Interviewer: The target is an SHSP domain-containing protein from Acidobacteriota: MEQKKGTPASEAAASVERVTEPKATIKIEGQEFELDAALAQEDKTLKVVLQPHFASVENANITREVKEGKLTVTIVKRAQHKGAR

The starting nanobody, numbered sequentially along its chain, is: QVQLVESGGGVVQPGRSLRLSCAASGSGGHVLGVGWYRQAPGKQRELVASISIVLAKINYADSVKGRFTISRDNSKNTMYLQMNSLKPEDTAVYYCYAELVLTDDYGDPYIDNYWGQGTQVTVSS

In silico complex, binder last:
Amino acid sequence: MEQKKGTPASEAAASVERVTEPKATIKIEGQEFELDAALAQEDKTLKVVLQPHFASVENANITREVKEGKLTVTIVKRAQHKGAR
Amino acid sequence: QVQLVESGGGVVQPGRSLRLSCAASGSGGHVLGVGWYRQAPGKQRELVASISIVLAKINYADSVKGRFTISRDNSKNTMYLQMNSLKPEDTAVYYCYAELVLTDDYGDPYIDNYWGQGTQVTVSS
């Protein structure tokens, strides 16, 4: 499969791009700070680390992006939708 | 498995300075925070200074602001407390502490705290 339209995502190769930078950027509740990347790669570890400071992490959507070896984790509180229950 | 060892305590006259060091040894975990507590005879242990690595914030007790400075040297796995303008009321045993996230035998993360043995600081004429 060749990129006619310049499959631009190919240079991003995000699915296999490795985290090489030692620090990850964490974005949560309108704040931004750095954390050791090893702590940010799994949800259960990240939640344990962040819970004492940001209780909203327990029910948040967690999105990860790697660009040029730098991990960025974006954490957004889930919308409150009341259906069943 | 983590051990913290303080050094740099001693006897000094009021107005002088001391620098405390806290060296970490052992394996495992990632550091989330570090700091110093002190305990004078007959008193409760109180926070002196701390660094939250997670929040990138430094906190000081009101009684030491402007006189004490906490710092950390990641390359040496060591933290410091620079104590200037020492007063008799600063006399205490000073303990360093570290907050780490660790992994248990089941692969689950948990937070634990580690304390040094303490170093005596005495400020006396």

Designer: Structures and outcomes alike are computed, so a prediction rather than an assay settles each comparison.

Interviewer: What does P109D do in the binder's CDR3?

Designer: Computed binding goes down. The proline rests against the target's helical residues K44, T45 and V48. Aspartate adds a hydrogen bond to T45 but no longer packs against K44, and the neighbouring binder D108 loses its salt bridge to that lysine. Proline's rigid ring may hold the loop in position. The starting design stays.

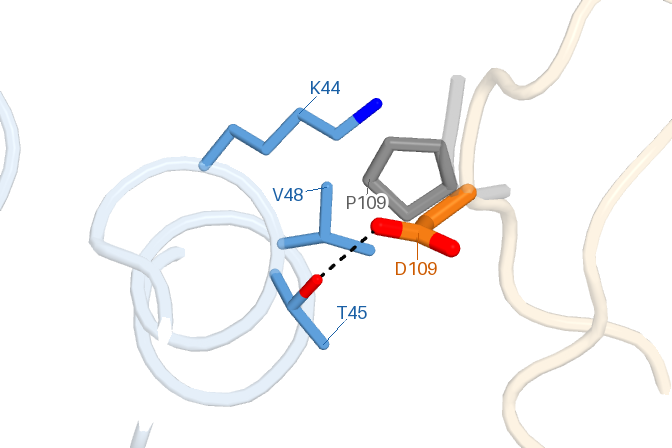
P109D near target K44, T45 and V48, with the old side chain gray, the new one orange and target residues blue. Only one of the repeated predictions is pictured each time, with dashes for its possible hydrogen bonds; some don't hold up in repeat predictions, and the text doesn't count them.

Interviewer: And I53K, in CDR2?

Designer: Predicted affinity rises. Isoleucine has no consistent contact, whereas lysine forms a salt bridge with D36 on a target strand, which apparently outweighs the like charge of target K23 nearby. Binder L55 also moves from target H53 onto Q31 and F33, while binder V101 loses touch with V49. This becomes the best design so far.

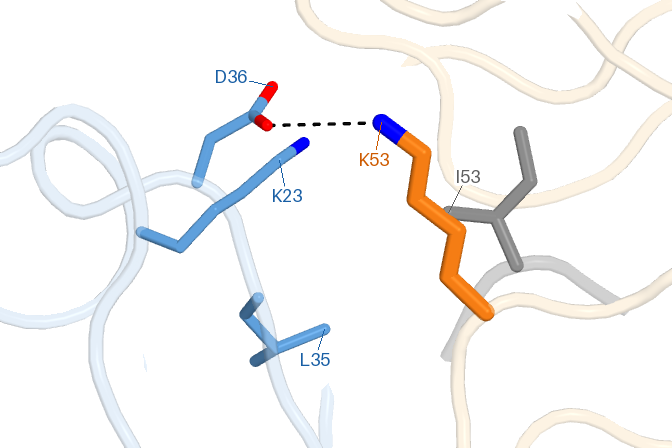
I53K beside target K23, L35 and D36.

Interviewer: With that lysine in place, what about H30I in CDR1?

Designer: It outperforms the best design so far in silico and is carried forward. Histidine hydrogen-bonds to target D36 and leans on L39. Isoleucine gives up the bond but fits against D36, A38 and L39, suggesting that nonpolar packing is worth more at this spot.

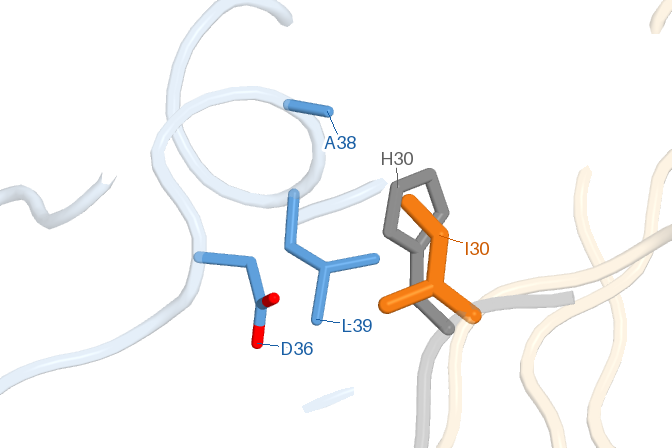
H30I with target D36, A38 and L39.

Interviewer: How does V54F fare in CDR2?

Designer: It scores far below the best design so far. Valine touches target F33 and H53, and the ring reaches L35, V49 and L50 as well. But binder L55 loses target Q31 and F54, and binder G107 loses its backbone hydrogen bond to K44. The extra bulk probably disturbs how the rest of the nanobody sits, so valine stays.

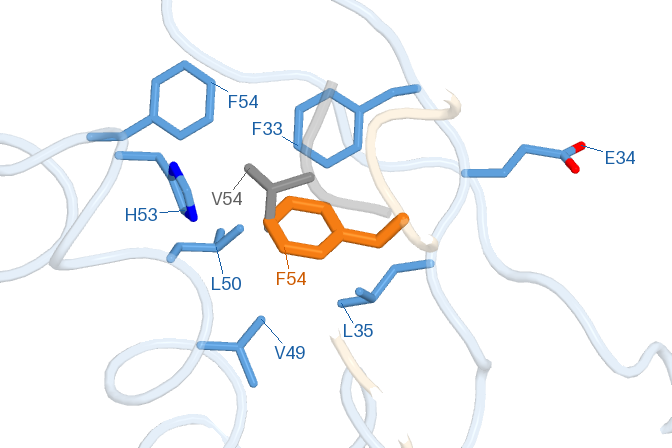
V54F among target F33, E34, L35, V49, L50, H53 and F54.

Interviewer: What comes of L100V/L102F in CDR3?

Designer: Computed binding is essentially unchanged, and the pair is not kept. Neither position holds a lasting contact with the target before or after, which may explain why changing their size matters so little.

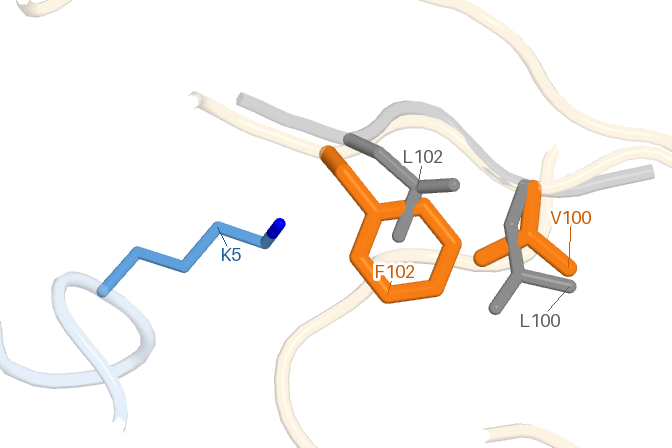
L100V/L102F, shown with target K5.

Interviewer: And I30Y/S52V, spanning CDR1 and CDR2?

Designer: It scores about level with the best design so far, which stays. Tyrosine covers the same target residues as isoleucine, D36, A38 and L39, so there seems to be room for a ring. At binder position 52, serine makes no regular contact and valine only grazes target H53.

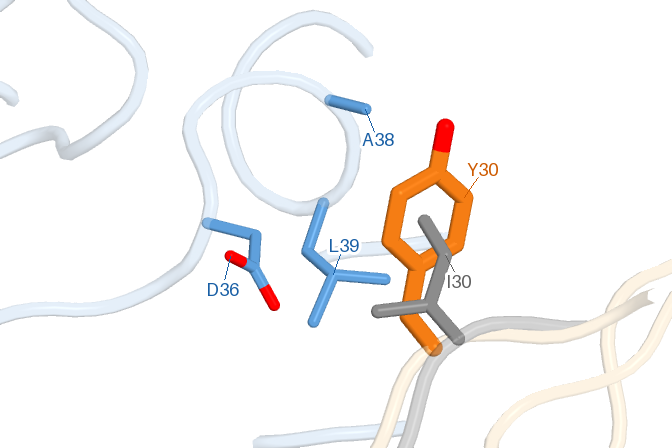
I30Y against target D36, A38 and L39.

Interviewer: What happens with V101L in CDR3?

Designer: Predicted affinity falls. Valine spans target L39 and V49, while leucine keeps only V49. Other binder residues shift too: I30 leaves D36, V54 trades F33 for L35 and V49, and L55 picks up H53. I infer that the shorter side chain fits this helical surface better, and it stays.

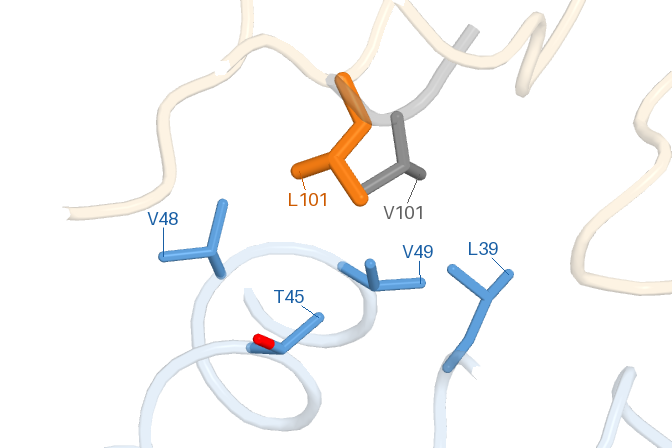
V101L near target L39, T45, V48 and V49.

Interviewer: What about K53I, restoring the original CDR2 residue?

Designer: It is far inferior by the score. The salt bridge with target D36 disappears, and isoleucine merely brushes E34. Binder L55 slips from Q31 and F33 back to H53. Relieving the repulsion from target K23 evidently does not compensate, so lysine remains.

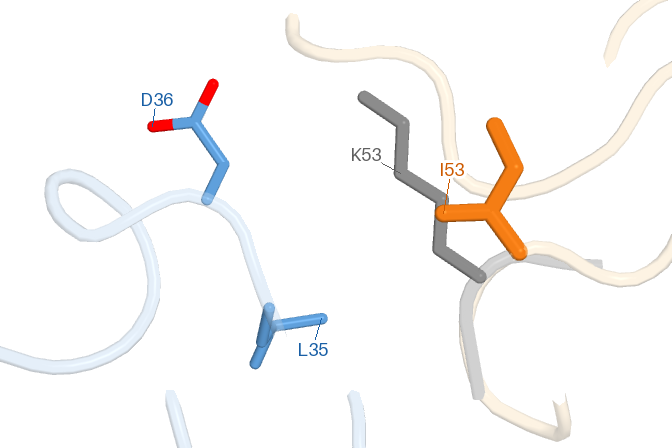
K53I beside target L35 and D36.

Interviewer: How does L55G/T103I compare?

Designer: Computed binding holds roughly steady, so neither swap is adopted. In CDR2, leucine lies against target Q31, F33 and F54. Glycine hardly reaches the first two, but binder V54 takes up contact with target F54, perhaps making up the difference. In CDR3, position 103 has no persistent contact either way.

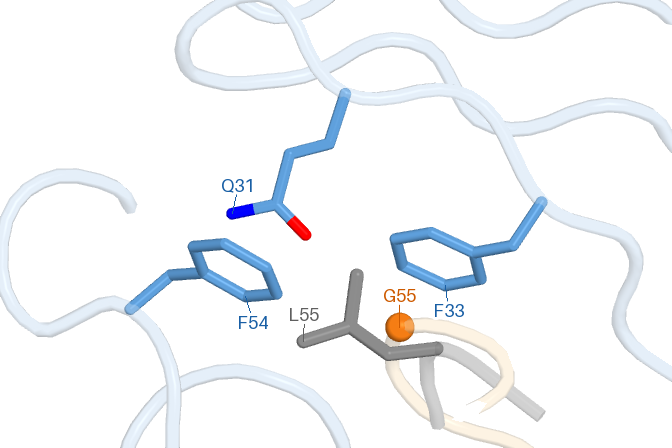
L55G with target Q31, F33 and F54.

Interviewer: And L55W at that same CDR2 position?

Designer: It underperforms badly in silico, and leucine stays. Tryptophan settles on target H53 and F54 and abandons the strand residues Q31 and F33. Binder G107 also loses its backbone hydrogen bond to K44. The large ring probably cannot occupy leucine's place without shifting the binder.

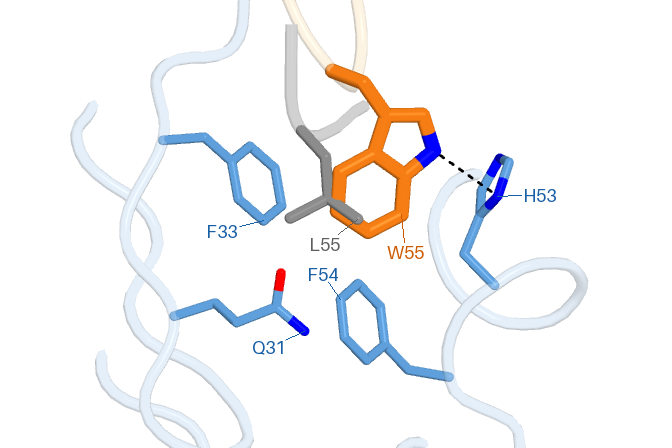
L55W near target Q31, F33, H53 and F54.

Interviewer: What does K53R/Y110R do?

Designer: Computed binding goes down, so the pair is dropped. In CDR2, arginine keeps the salt bridge to target D36 and remains close to K23. In CDR3, position 110 only skims target V48 with either residue. The contacts do not explain the decline, and neither swap can be singled out.

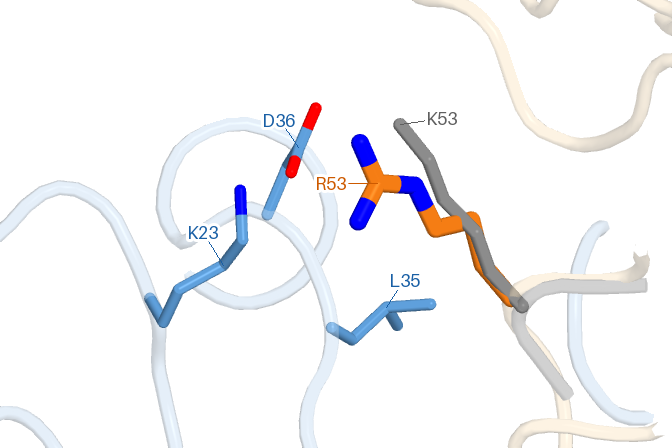
K53R beside target K23, L35 and D36.

Interviewer: And K53F?

Designer: This candidate scores below the best design so far. Phenylalanine cannot pair with the charge on target D36 and makes only glancing contact with E34 and L35. Binder V54 moves from F33 to V49, and L55 leaves Q31 and F33 for H53. As with isoleucine, a nonpolar side chain seems a poor substitute for the salt bridge. Lysine stays.

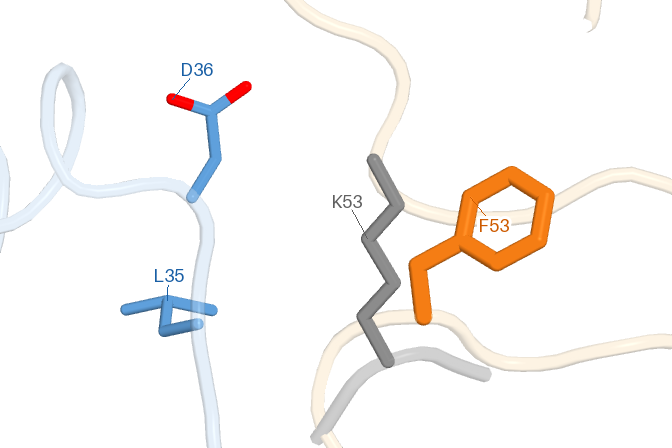
K53F near target L35 and D36.

Interviewer: What is the result for L32E/Y110E?

Designer: Predicted affinity falls sharply, and no reliable bound arrangement emerges. In the best design so far, which stands, CDR1's L32 sits on target V49 and CDR3's Y110 lightly touches V48. Placing negative charges by those nonpolar helical residues is plausibly costly, though I cannot divide the blame.

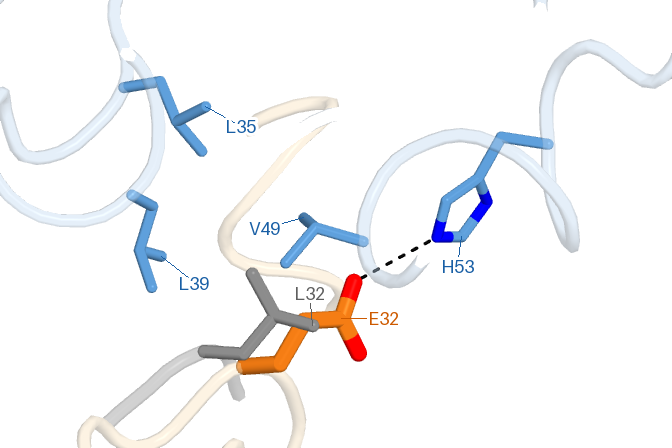
L32E with target L35, L39, V49 and H53.

Interviewer: How about V101W/P109T, both in CDR3?

Designer: It underperforms by a wide margin in silico and is set aside. The complex is too uncertain to read new contacts from. The swaps remove the valine on target L39 and V49 and the proline on K44, T45 and V48. Crowding by tryptophan, a loosened loop, or both could be responsible.

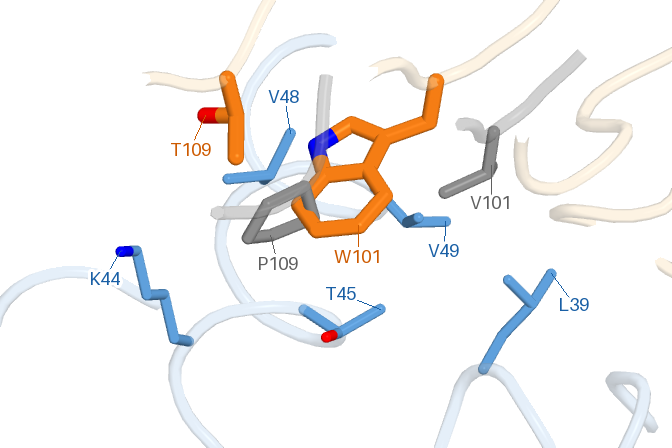
V101W/P109T near target L39, K44, T45, V48 and V49.

Interviewer: What does L55I do in CDR2?

Designer: Computed binding goes down steeply, so it is not kept. Isoleucine touches target H53 and F54 in place of leucine's Q31, F33 and F54. Binder V54 gains L35 and V49, but both I30 and K53 lose target D36, salt bridge included. Isoleucine is the same size as leucine, so its branching next to the backbone may be what displaces the loop.

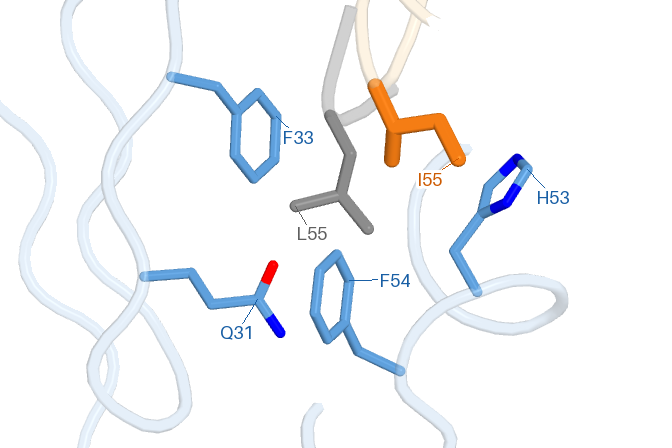
L55I among target Q31, F33, H53 and F54.

Interviewer: And S52V/L55G, together in CDR2?

Designer: It is superior by the score and becomes the best design so far. V52 makes a faint contact with target H53 that serine lacks. G55 gives up most of leucine's packing, binder V54 gains target F54, and G107 loses its backbone hydrogen bond to K44. Each swap appears earlier with a different partner and no net gain, so the credit belongs to the pair. Glycine may let the loop settle, though the contacts alone do not account for the rise.

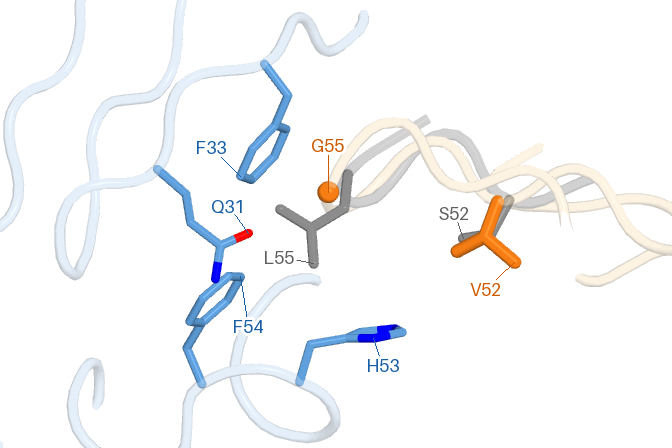
S52V/L55G with target Q31, F33, H53 and F54.

Interviewer: From there, what about I30S/L32F in CDR1?

Designer: Predicted affinity falls a long way, leaving no trustworthy placement on the target, and the pair is discarded. Beforehand, I30 rests on target D36 and L39, and L32 on V49. Serine offers little nonpolar surface and phenylalanine may be too bulky, but their effects cannot be separated.

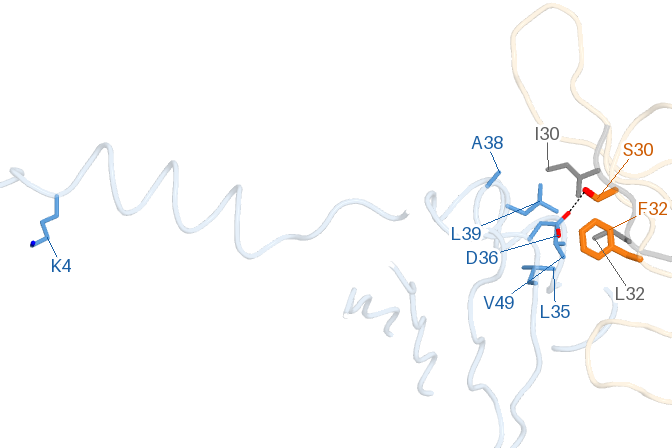
I30S/L32F near target K4, L35, D36, A38, L39 and V49.

Interviewer: How does G55D/I111D come out?

Designer: It scores far below the best design so far, without a dependable bound structure. Before the swaps, CDR2's G55 just skirts target Q31 and F33, and CDR3's I111 lies against V48. Either aspartate could put a charge against nonpolar surface, and replacing glycine may also restrict the loop. Neither is kept.

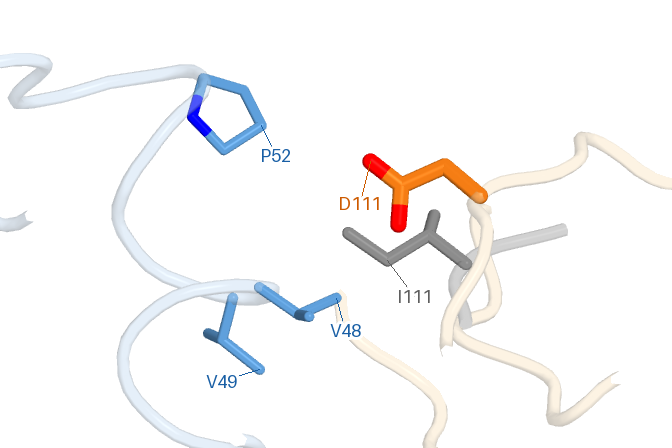
I111D near target V48, V49 and P52, with the variant laid onto the earlier design's pose.

Interviewer: Which design is best overall?

Designer: The one carrying H30I/S52V/I53K/L55G, which scores far above the start and has a confidently predicted interface. Its sequence is: QVQLVESGGGVVQPGRSLRLSCAASGSGGIVLGVGWYRQAPGKQRELVASIVKVGAKINYADSVKGRFTISRDNSKNTMYLQMNSLKPEDTAVYYCYAELVLTDDYGDPYIDNYWGQGTQVTVSS

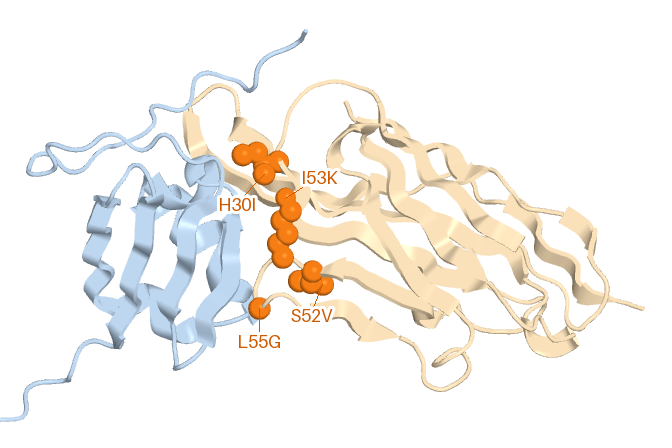
The final complex, with the target pale blue, the binder pale orange and side chains that differ from the start as orange spheres.

Interviewer: So what does this target want from a binder?

Designer: The predictions favor a snug nonpolar surface with a salt bridge on either side. Binder I30, L32, V101, P109 and I111 cover the target's helical patch around L39, T45, V48 and V49, while binder V54 meets target F33, L50, H53 and F54. Binder K53 pairs with target D36, and D108 with K44.

They favor lysine at 53, compact valines at 54 and 101, and proline at 109. Position 30 suits isoleucine and seems to tolerate tyrosine, while glycine at 55 does best alongside valine at 52.

They disfavor nonpolar replacements for K53, more bulk at 54 or 101, and tryptophan or isoleucine at 55. Acidic residues facing the nonpolar patch also look harmful, though much of that evidence comes from paired swaps. Extra local contacts tend not to pay when they pull other binder residues off the target.